The surface this binder covered was built mostly from the strands and loops of a DUF1801 domain-containing protein from Paenibacillus. It mixed aromatic and other nonpolar side chains with a histidine and a scattering of positive and negative charges.

The target sequence: MHEAVAEYVGNLKPHHKRAVLLLRELVLERLPHAEEGFGHGFPLYRLRREPVVGIAHRKKGLMLYIMRPELVASYSDRLAGQLDGKSCICLKRAGKPLRDDLFPVIEEMLLAL

The starting design, a helical minibinder of 87 residues: MSLREEIRRIMEKYGLDELYADPDEVIDEALERFRRLLREAGVEIDDEELYYEYREFLIVKVAMISDDQREQFRDYVRDLKRALAAQ

This is the structural model for those sequences.
Amino acid sequence: MHEAVAEYVGNLKPHHKRAVLLLRELVLERLPHAEEGFGHGFPLYRLRREPVVGIAHRKKGLMLYIMRPELVASYSDRLAGQLDGKSCICLKRAGKPLRDDLFPVIEEMLLAL
Amino acid sequence: MSLREEIRRIMEKYGLDELYADPDEVIDEALERFRRLLREAGVEIDDEELYYEYREFLIVKVAMISDDQREQFRDYVRDLKRALAAQ
């Protein structure tokens, strides 16, 4: 685990930490060649020096950024109600359970990167 | 592909080019501001590294733009156009 990612995760409340770690494992499993880093305030994953995925705990909730807006758009029906913008998928809101029911869809999107 | 062309492509993928009358002027101004901010911070950067750093900055920042932020900006532009046309 990248040192700055470990620090970020270590400062999260337990249920947010668990959600971020589950999402991180999904990303690393499906993007085994991605370089884990930290940038712009959150864990950032790069392929060939290009940012492709971000995992961010925000005020609105736990966000997954998939930085290919055309790919995200092609899955919009299967992500309905969870998209906010062209690359942001909200996977957990305050007081609500993690939307791990969407992990199969996210896995498909990650494999297309 | 040049950095300007790549920035233009990213803006188009996110629908941001439609928010500006002259996207190329916006790109040139943003690049000059970015270089100035880096220089003021004591960062020396060559053109290749600028390409990767600015490209990443842009991709991440446009990915973070919410639907609400997009609508707020569009409403502002619409209202401004109406106000200018009434003069």

All structures and binding changes here were computed by a structure prediction model, and none were measured. A script chose the mutations, and each design was compared with the parent sequence, meaning the best one up to that point.

At the outset, most contacts came from the binder's third helix and the loop after it. Binder residues Ile59, Val60, Ala63 and Met64 lay over a patch formed by target residues Phe42, Leu44, Pro51, Tyr65 and Met67, with salt bridges alongside.

The first design combined R55L and I65V, and its predicted affinity was badly compromised. Binder Arg55 had formed a salt bridge with target Glu50, which leucine cannot do, while binder Ile65 only grazed the target loop from Asp84 to Lys86. The variant had no reliable binding pose, so the lost charge pair is only a plausible cause.

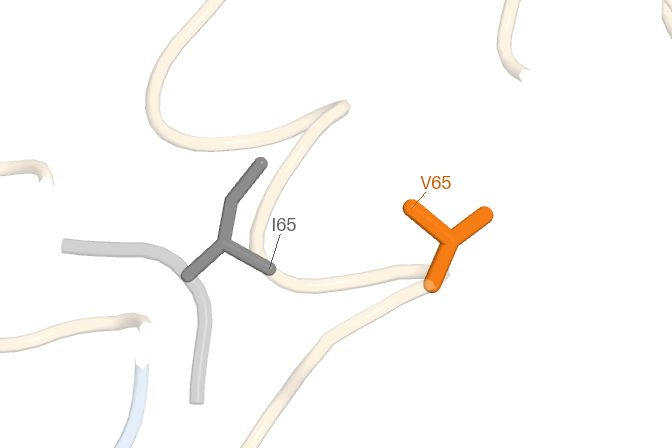
I65V, with no target residue near enough to draw; close-ups show the old side chain in gray, the new one in orange and target residues in blue. Dashes in these pictures mark polar contacts in a single prediction; some don't hold up in repeat predictions, and the text doesn't count them.

For R55N with E56L, the computed verdict was strongly unfavorable. Binder Glu56 had hydrogen bonded to target His40, paired with Arg46 and rested against Pro51. The model could not place this variant with confidence, perhaps because the two mutations removed neighboring charges that each faced an opposite charge on the target.

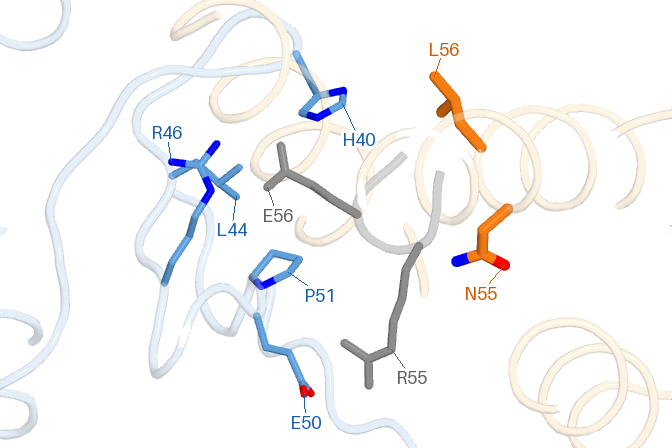
E56L and R55N with target His40, Leu44, Arg46, Glu50 and Pro51.

The I59N and K61Y variant's predicted grip was far looser than before. Binder Ile59 had sat against target Pro51 and Met67, whereas Lys61 only brushed His40. No dependable pose emerged, but asparagine seems a poor fit for those nonpolar neighbors, since its amide would give up water without finding good hydrogen bond partners.

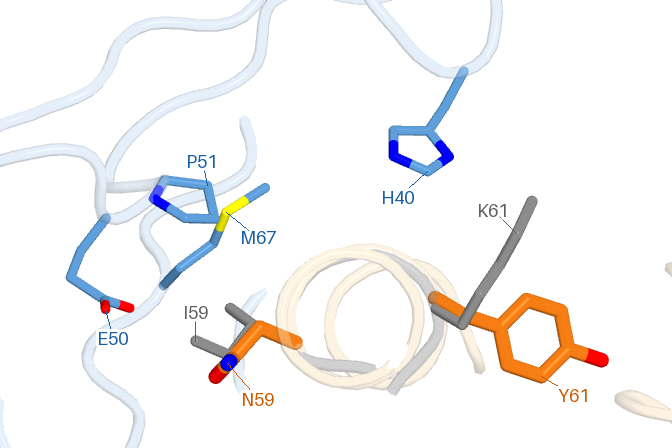
I59N and K61Y with target His40, Glu50, Pro51 and Met67.

The binder bearing R55L and R70E was expected to engage the target much less tightly than the parent sequence. Besides removing the bridge to target Glu50, this reversed the charge of binder Arg70, which had leaned on target Lys86. A glutamate might seem welcome beside a lysine, yet the model found no convincing pose. Every replacement of Arg55 had now fared badly, though always alongside another mutation.

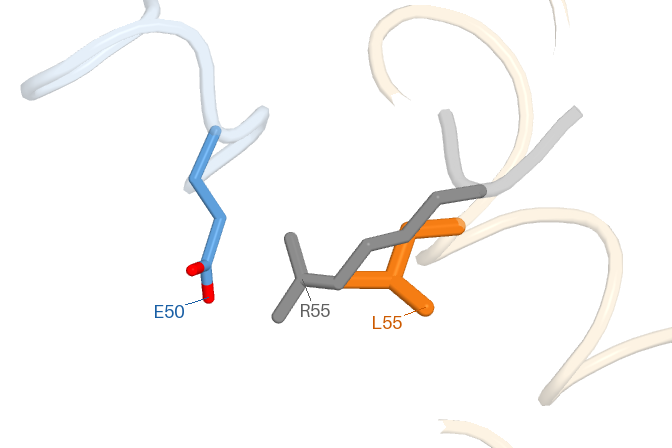
R55L with target Glu50.

With Y52F and Q69P, predicted affinity improved greatly. Binder Phe52 lay against target Arg49 just as the tyrosine had, suggesting that the ring was enough for this contact. Binder position 69 made no lasting contact as either glutamine or proline. It sits near the start of the fourth helix, where proline is often tolerated and may have stiffened the backbone.

Elsewhere, binder Ala63 reached target Tyr65, binder Lys13 paired with target Glu70, and binder Glu6 came near the like charge of target Glu50. Binder Tyr14 lost its hydrogen bond to Ser87, Arg55 its bridge to Glu50, and Val60 its contact with Leu44. This reshuffling does not clearly explain the gain, and neither mutation can be credited alone. Both were carried forward.

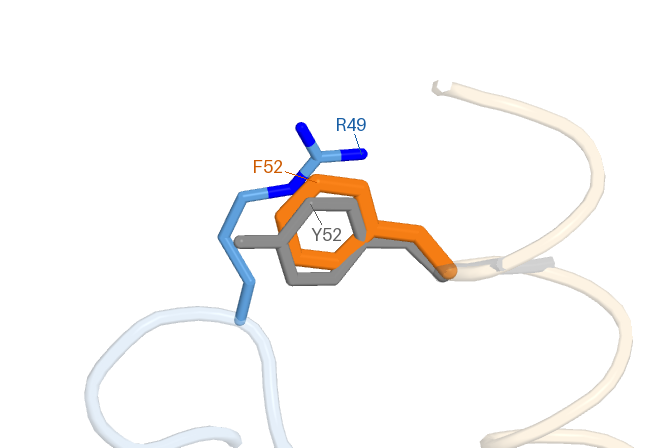
Y52F with target Arg49.

For I27T with I45V, the modelled verdict was favorable. Both positions lie in binder loops and had no consistent target contact before or after. Binder Arg55 regained its bridge to target Glu50 and binder Glu6 left that residue's vicinity, while binder Lys13 and Tyr14 lost their contacts with target Glu70 and Lys86, respectively. Any benefit was probably indirect, through the way the binder settled. This design became the parent sequence.

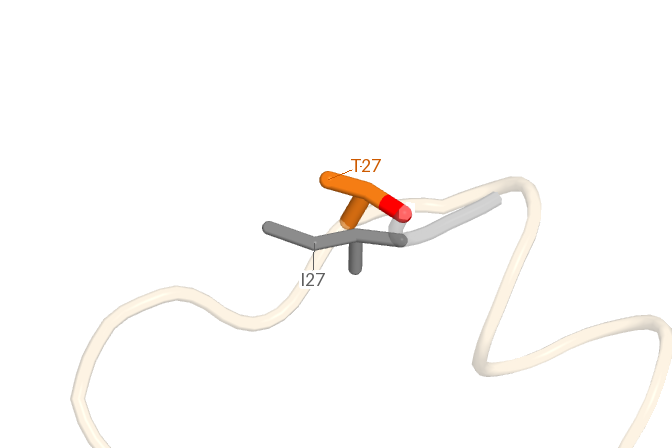
I27T, with no target residue near enough to draw.

The E56D and M64P variant's computed grip was much looser than before. Aspartate shortened the side chain that reached target His40, Arg46 and Pro51. Proline replaced binder Met64, which had nestled against target Phe42 and Tyr65. A long, flexible methionine molds well to aromatic rings, whereas proline has little reach and constrains the loop. With no trustworthy pose, this remained an inference.

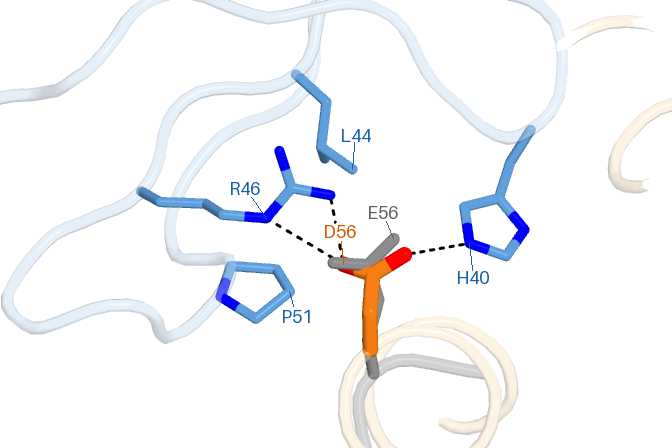
E56D with target His40, Leu44, Arg46 and Pro51.

The binder bearing A21K and M64P was predicted to engage far less tightly than the parent sequence. Binder Ala21 sat in a loop with no regular target contact, and again the complex could not be modelled confidently. Two large losses with different companion mutations pointed toward the proline at position 64 as the shared problem.

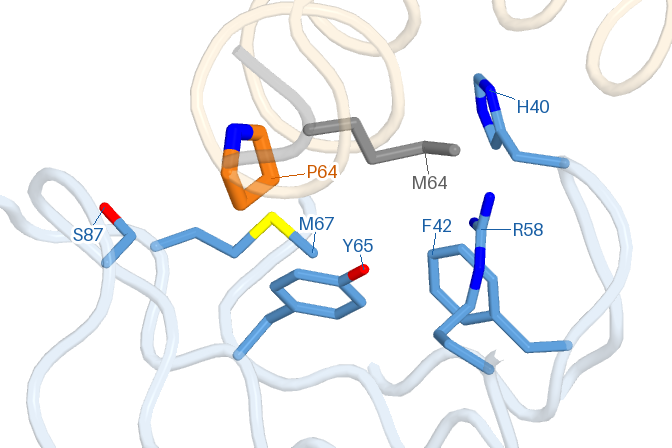
M64P with target His40, Phe42, Arg58, Tyr65, Met67 and Ser87.

With R36E and E56D, predicted affinity was compromised. Binder position 36, in the second helix, had no stable target contact with either charge. Binder Asp56 kept the hydrogen bond to target His40, the bridge to Arg46 and the contact with Pro51, but no longer packed against His40. Binder Val60 regained target Leu44. Aspartate thus preserved the polar interactions, although glutamate's extra carbon may have given a snugger fit.

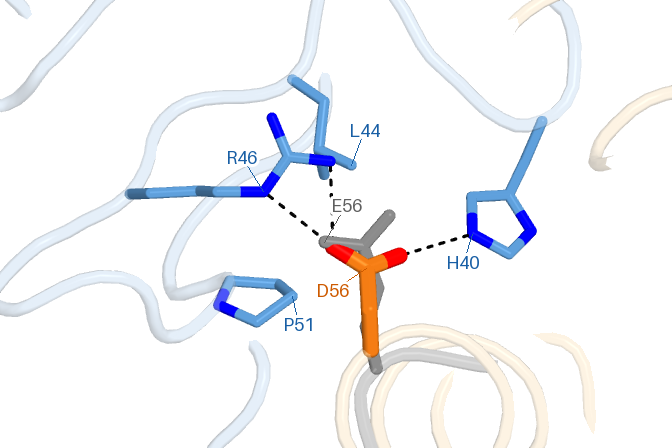
E56D with target His40, Leu44, Arg46 and Pro51.

For E49Y with D79K, the computed verdict was heavily unfavorable. Binder Glu49 had formed a salt bridge with target Arg49. In the parent sequence, Asp79 in the binder's fourth helix lay against target Phe38 and Gly39 and hydrogen bonded to the backbone of His40 and Gly41. A carboxylate can accept hydrogen bonds from a loop's backbone NH groups, which lysine's side chain cannot. No reliable pose was found, and either mutation could have been responsible.

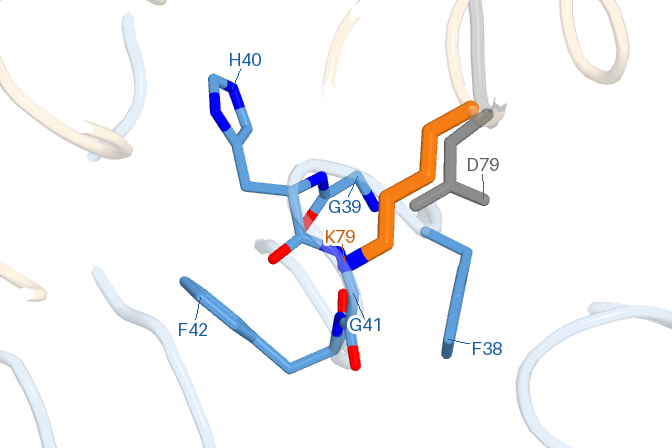
D79K with target Phe38, Gly39, His40, Gly41 and Phe42.

The E56Y and D79H variant's expected grip was far looser than before. These mutations put bulky rings in place of two binder carboxylates that held target His40, one by its side chain and the other by its backbone. The pose was uncertain, so crowding and lost polar interactions were both possible explanations.

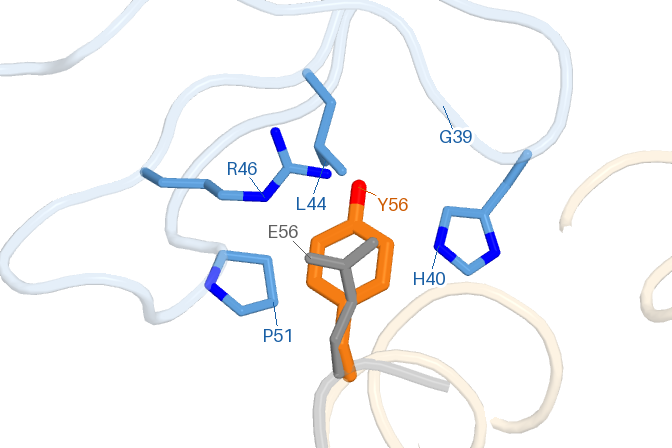
E56Y with target Gly39, His40, Leu44, Arg46 and Pro51.

The binder bearing A63G and R82I was modelled as engaging much less tightly than the parent sequence. Binder Ala63 had fitted against target Tyr65 and Met67, and binder Arg82 had touched Ala4 while pairing with Glu7 on a target helix. Glycine removes the methyl group and tends to weaken helices, and isoleucine cannot form a salt bridge. The model settled on no firm pose that might distinguish these effects.

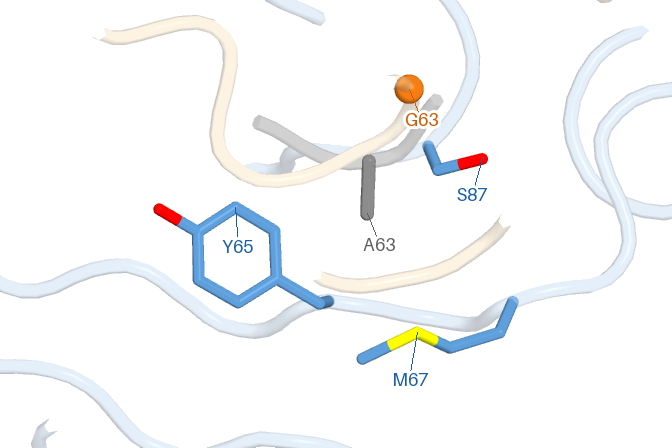
A63G with target Tyr65, Met67 and Ser87.

With E6R and I59A, predicted affinity was severely compromised. Binder Glu6 had been paired with target Lys86, and the arginine found no lasting partner. Binder Ile59 had covered target Glu50, Pro51 and Met67, but alanine only skimmed the latter two. Binder Val60 traded Pro51 for Phe42, Ile65 picked up Gly85, and Gln72 lost its hydrogen bond to His40. The small side chain apparently left the nonpolar patch underfilled.

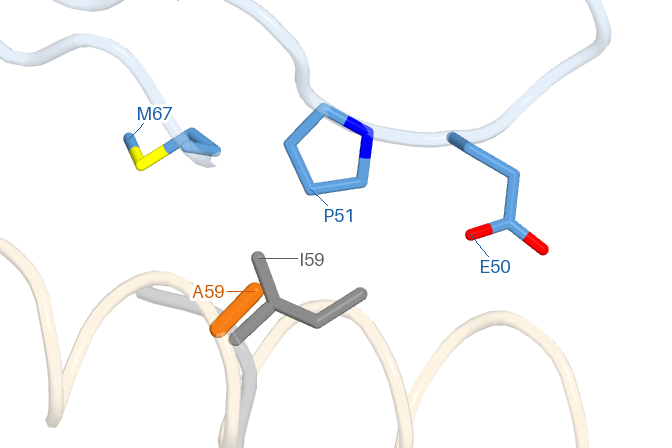
I59A with target Glu50, Pro51 and Met67.

For E6R with E56D, the predicted verdict was unfavorable. The bridge to target Lys86 disappeared again. Binder Asp56 once more kept its polar interactions while losing the packing against target His40, and Val60 again reached Leu44. This loss was milder than when E6R accompanied I59A, suggesting that shrinking Ile59 cost more than shortening Glu56.

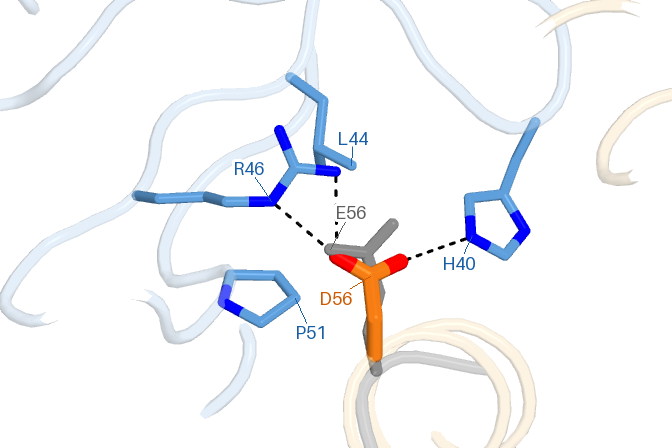
E56D with target His40, Leu44, Arg46 and Pro51.

The M64Q and D75E variant's modelled grip was looser than before. Binder Gln64 still lay against target Phe42 and Tyr65, though a polar amide probably suits those rings less well than methionine does. Binder Glu75 kept the aspartate's contact with target His40 and added a salt bridge to Arg58. However, binder Asp67 lost its own bridge to Arg58, and Gln72 lost its hydrogen bond to His40. The new charge pair had simply replaced an existing one.

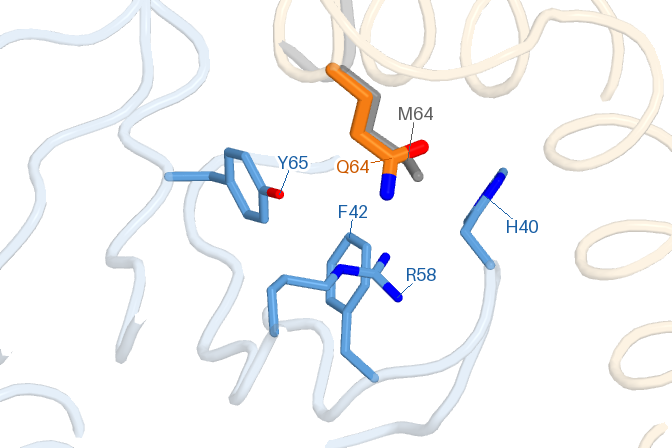
M64Q with target His40, Phe42, Arg58 and Tyr65.

The binder bearing F57M and D79N was predicted to engage far less tightly than the parent sequence, and it had no dependable pose. Binder Phe57 had made only glancing contact with target His40. Asparagine is nearly the shape of aspartate but is uncharged and swaps an acceptor oxygen for a donor group, so it may have held the target backbone poorly. Losing the phenylalanine could also have disturbed the binder's own packing.

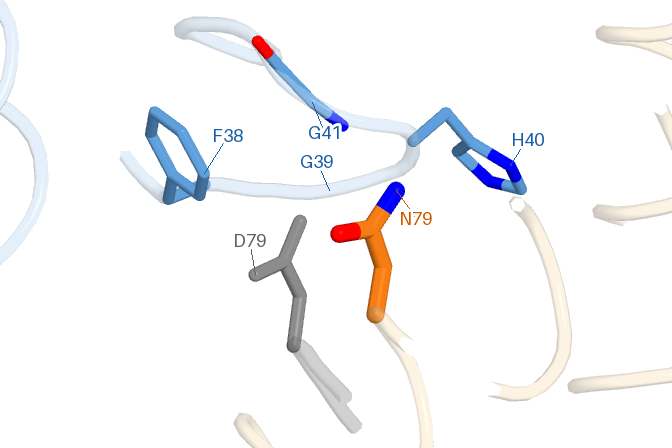
D79N with target Phe38, Gly39, His40 and Gly41.

With E6D and D79A, computed affinity was sharply compromised. Binder Asp6 retained the bridge to target Lys86. Binder Ala79 still touched target Phe38 and Gly39, but the hydrogen bonds to the backbone of His40 and Gly41 were gone. Those bonds were the likeliest cause, consistent with the large losses in all the designs that replaced Asp79, although none changed it alone.

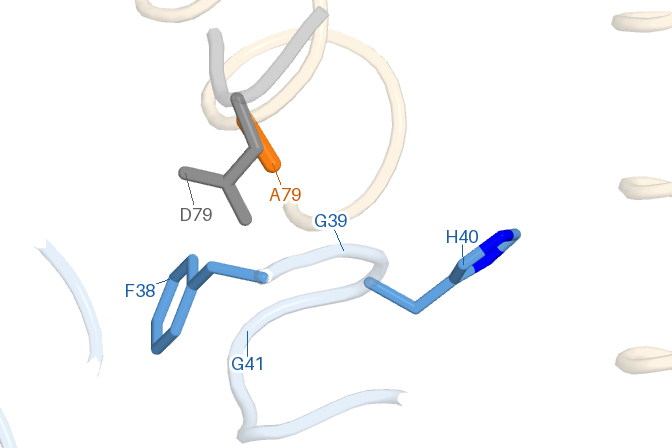
D79A with target Phe38, Gly39, His40 and Gly41.

The best design overall carried I27T, I45V, Y52F and Q69P. Its predicted binding was far better than that of the starting design, and its interface was modelled with confidence.

Its sequence: MSLREEIRRIMEKYGLDELYADPDEVTDEALERFRRLLREAGVEVDDEELYFEYREFLIVKVAMISDDPREQFRDYVRDLKRALAAQ

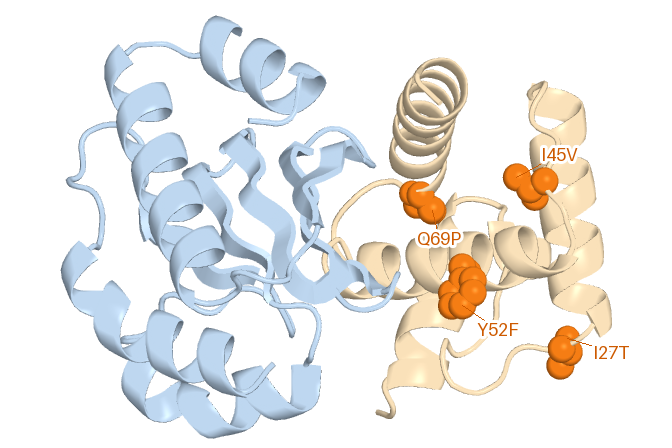
The final complex, with the target in pale blue, the binder in pale orange and the side chains that differ from the start as orange spheres.

For this target, the predictions favor acidic side chains around the His40 loop. Binder Asp79 held the loop's backbone, while Glu56 reached both His40 and Arg46, with Gln72, Asp75 and Tyr76 also gathered around the histidine. Next door, they favor nonpolar side chains: binder Ile59 and Val60 on target Pro51 and Met67, Ala63 on Tyr65 and Met67, and Met64 on Phe42 and Tyr65.

Around the edge, the favored design matched charges, pairing binder Glu6 with target Lys86, Glu49 with Arg49, Arg55 with Glu50, Asp67 with Arg58 and Arg82 with Glu7. An aromatic ring at binder position 52 also lay against target Arg49.

Because mutations came in pairs, the warnings are strongest where a pattern repeated. The predictions argue against replacing binder Asp79, Glu56 or Arg55, making position 59 small or polar, putting proline at 64, or reversing the charge at 6. The predicted gains came from designs that kept those side chains and made modest changes at the rim or away from the interface.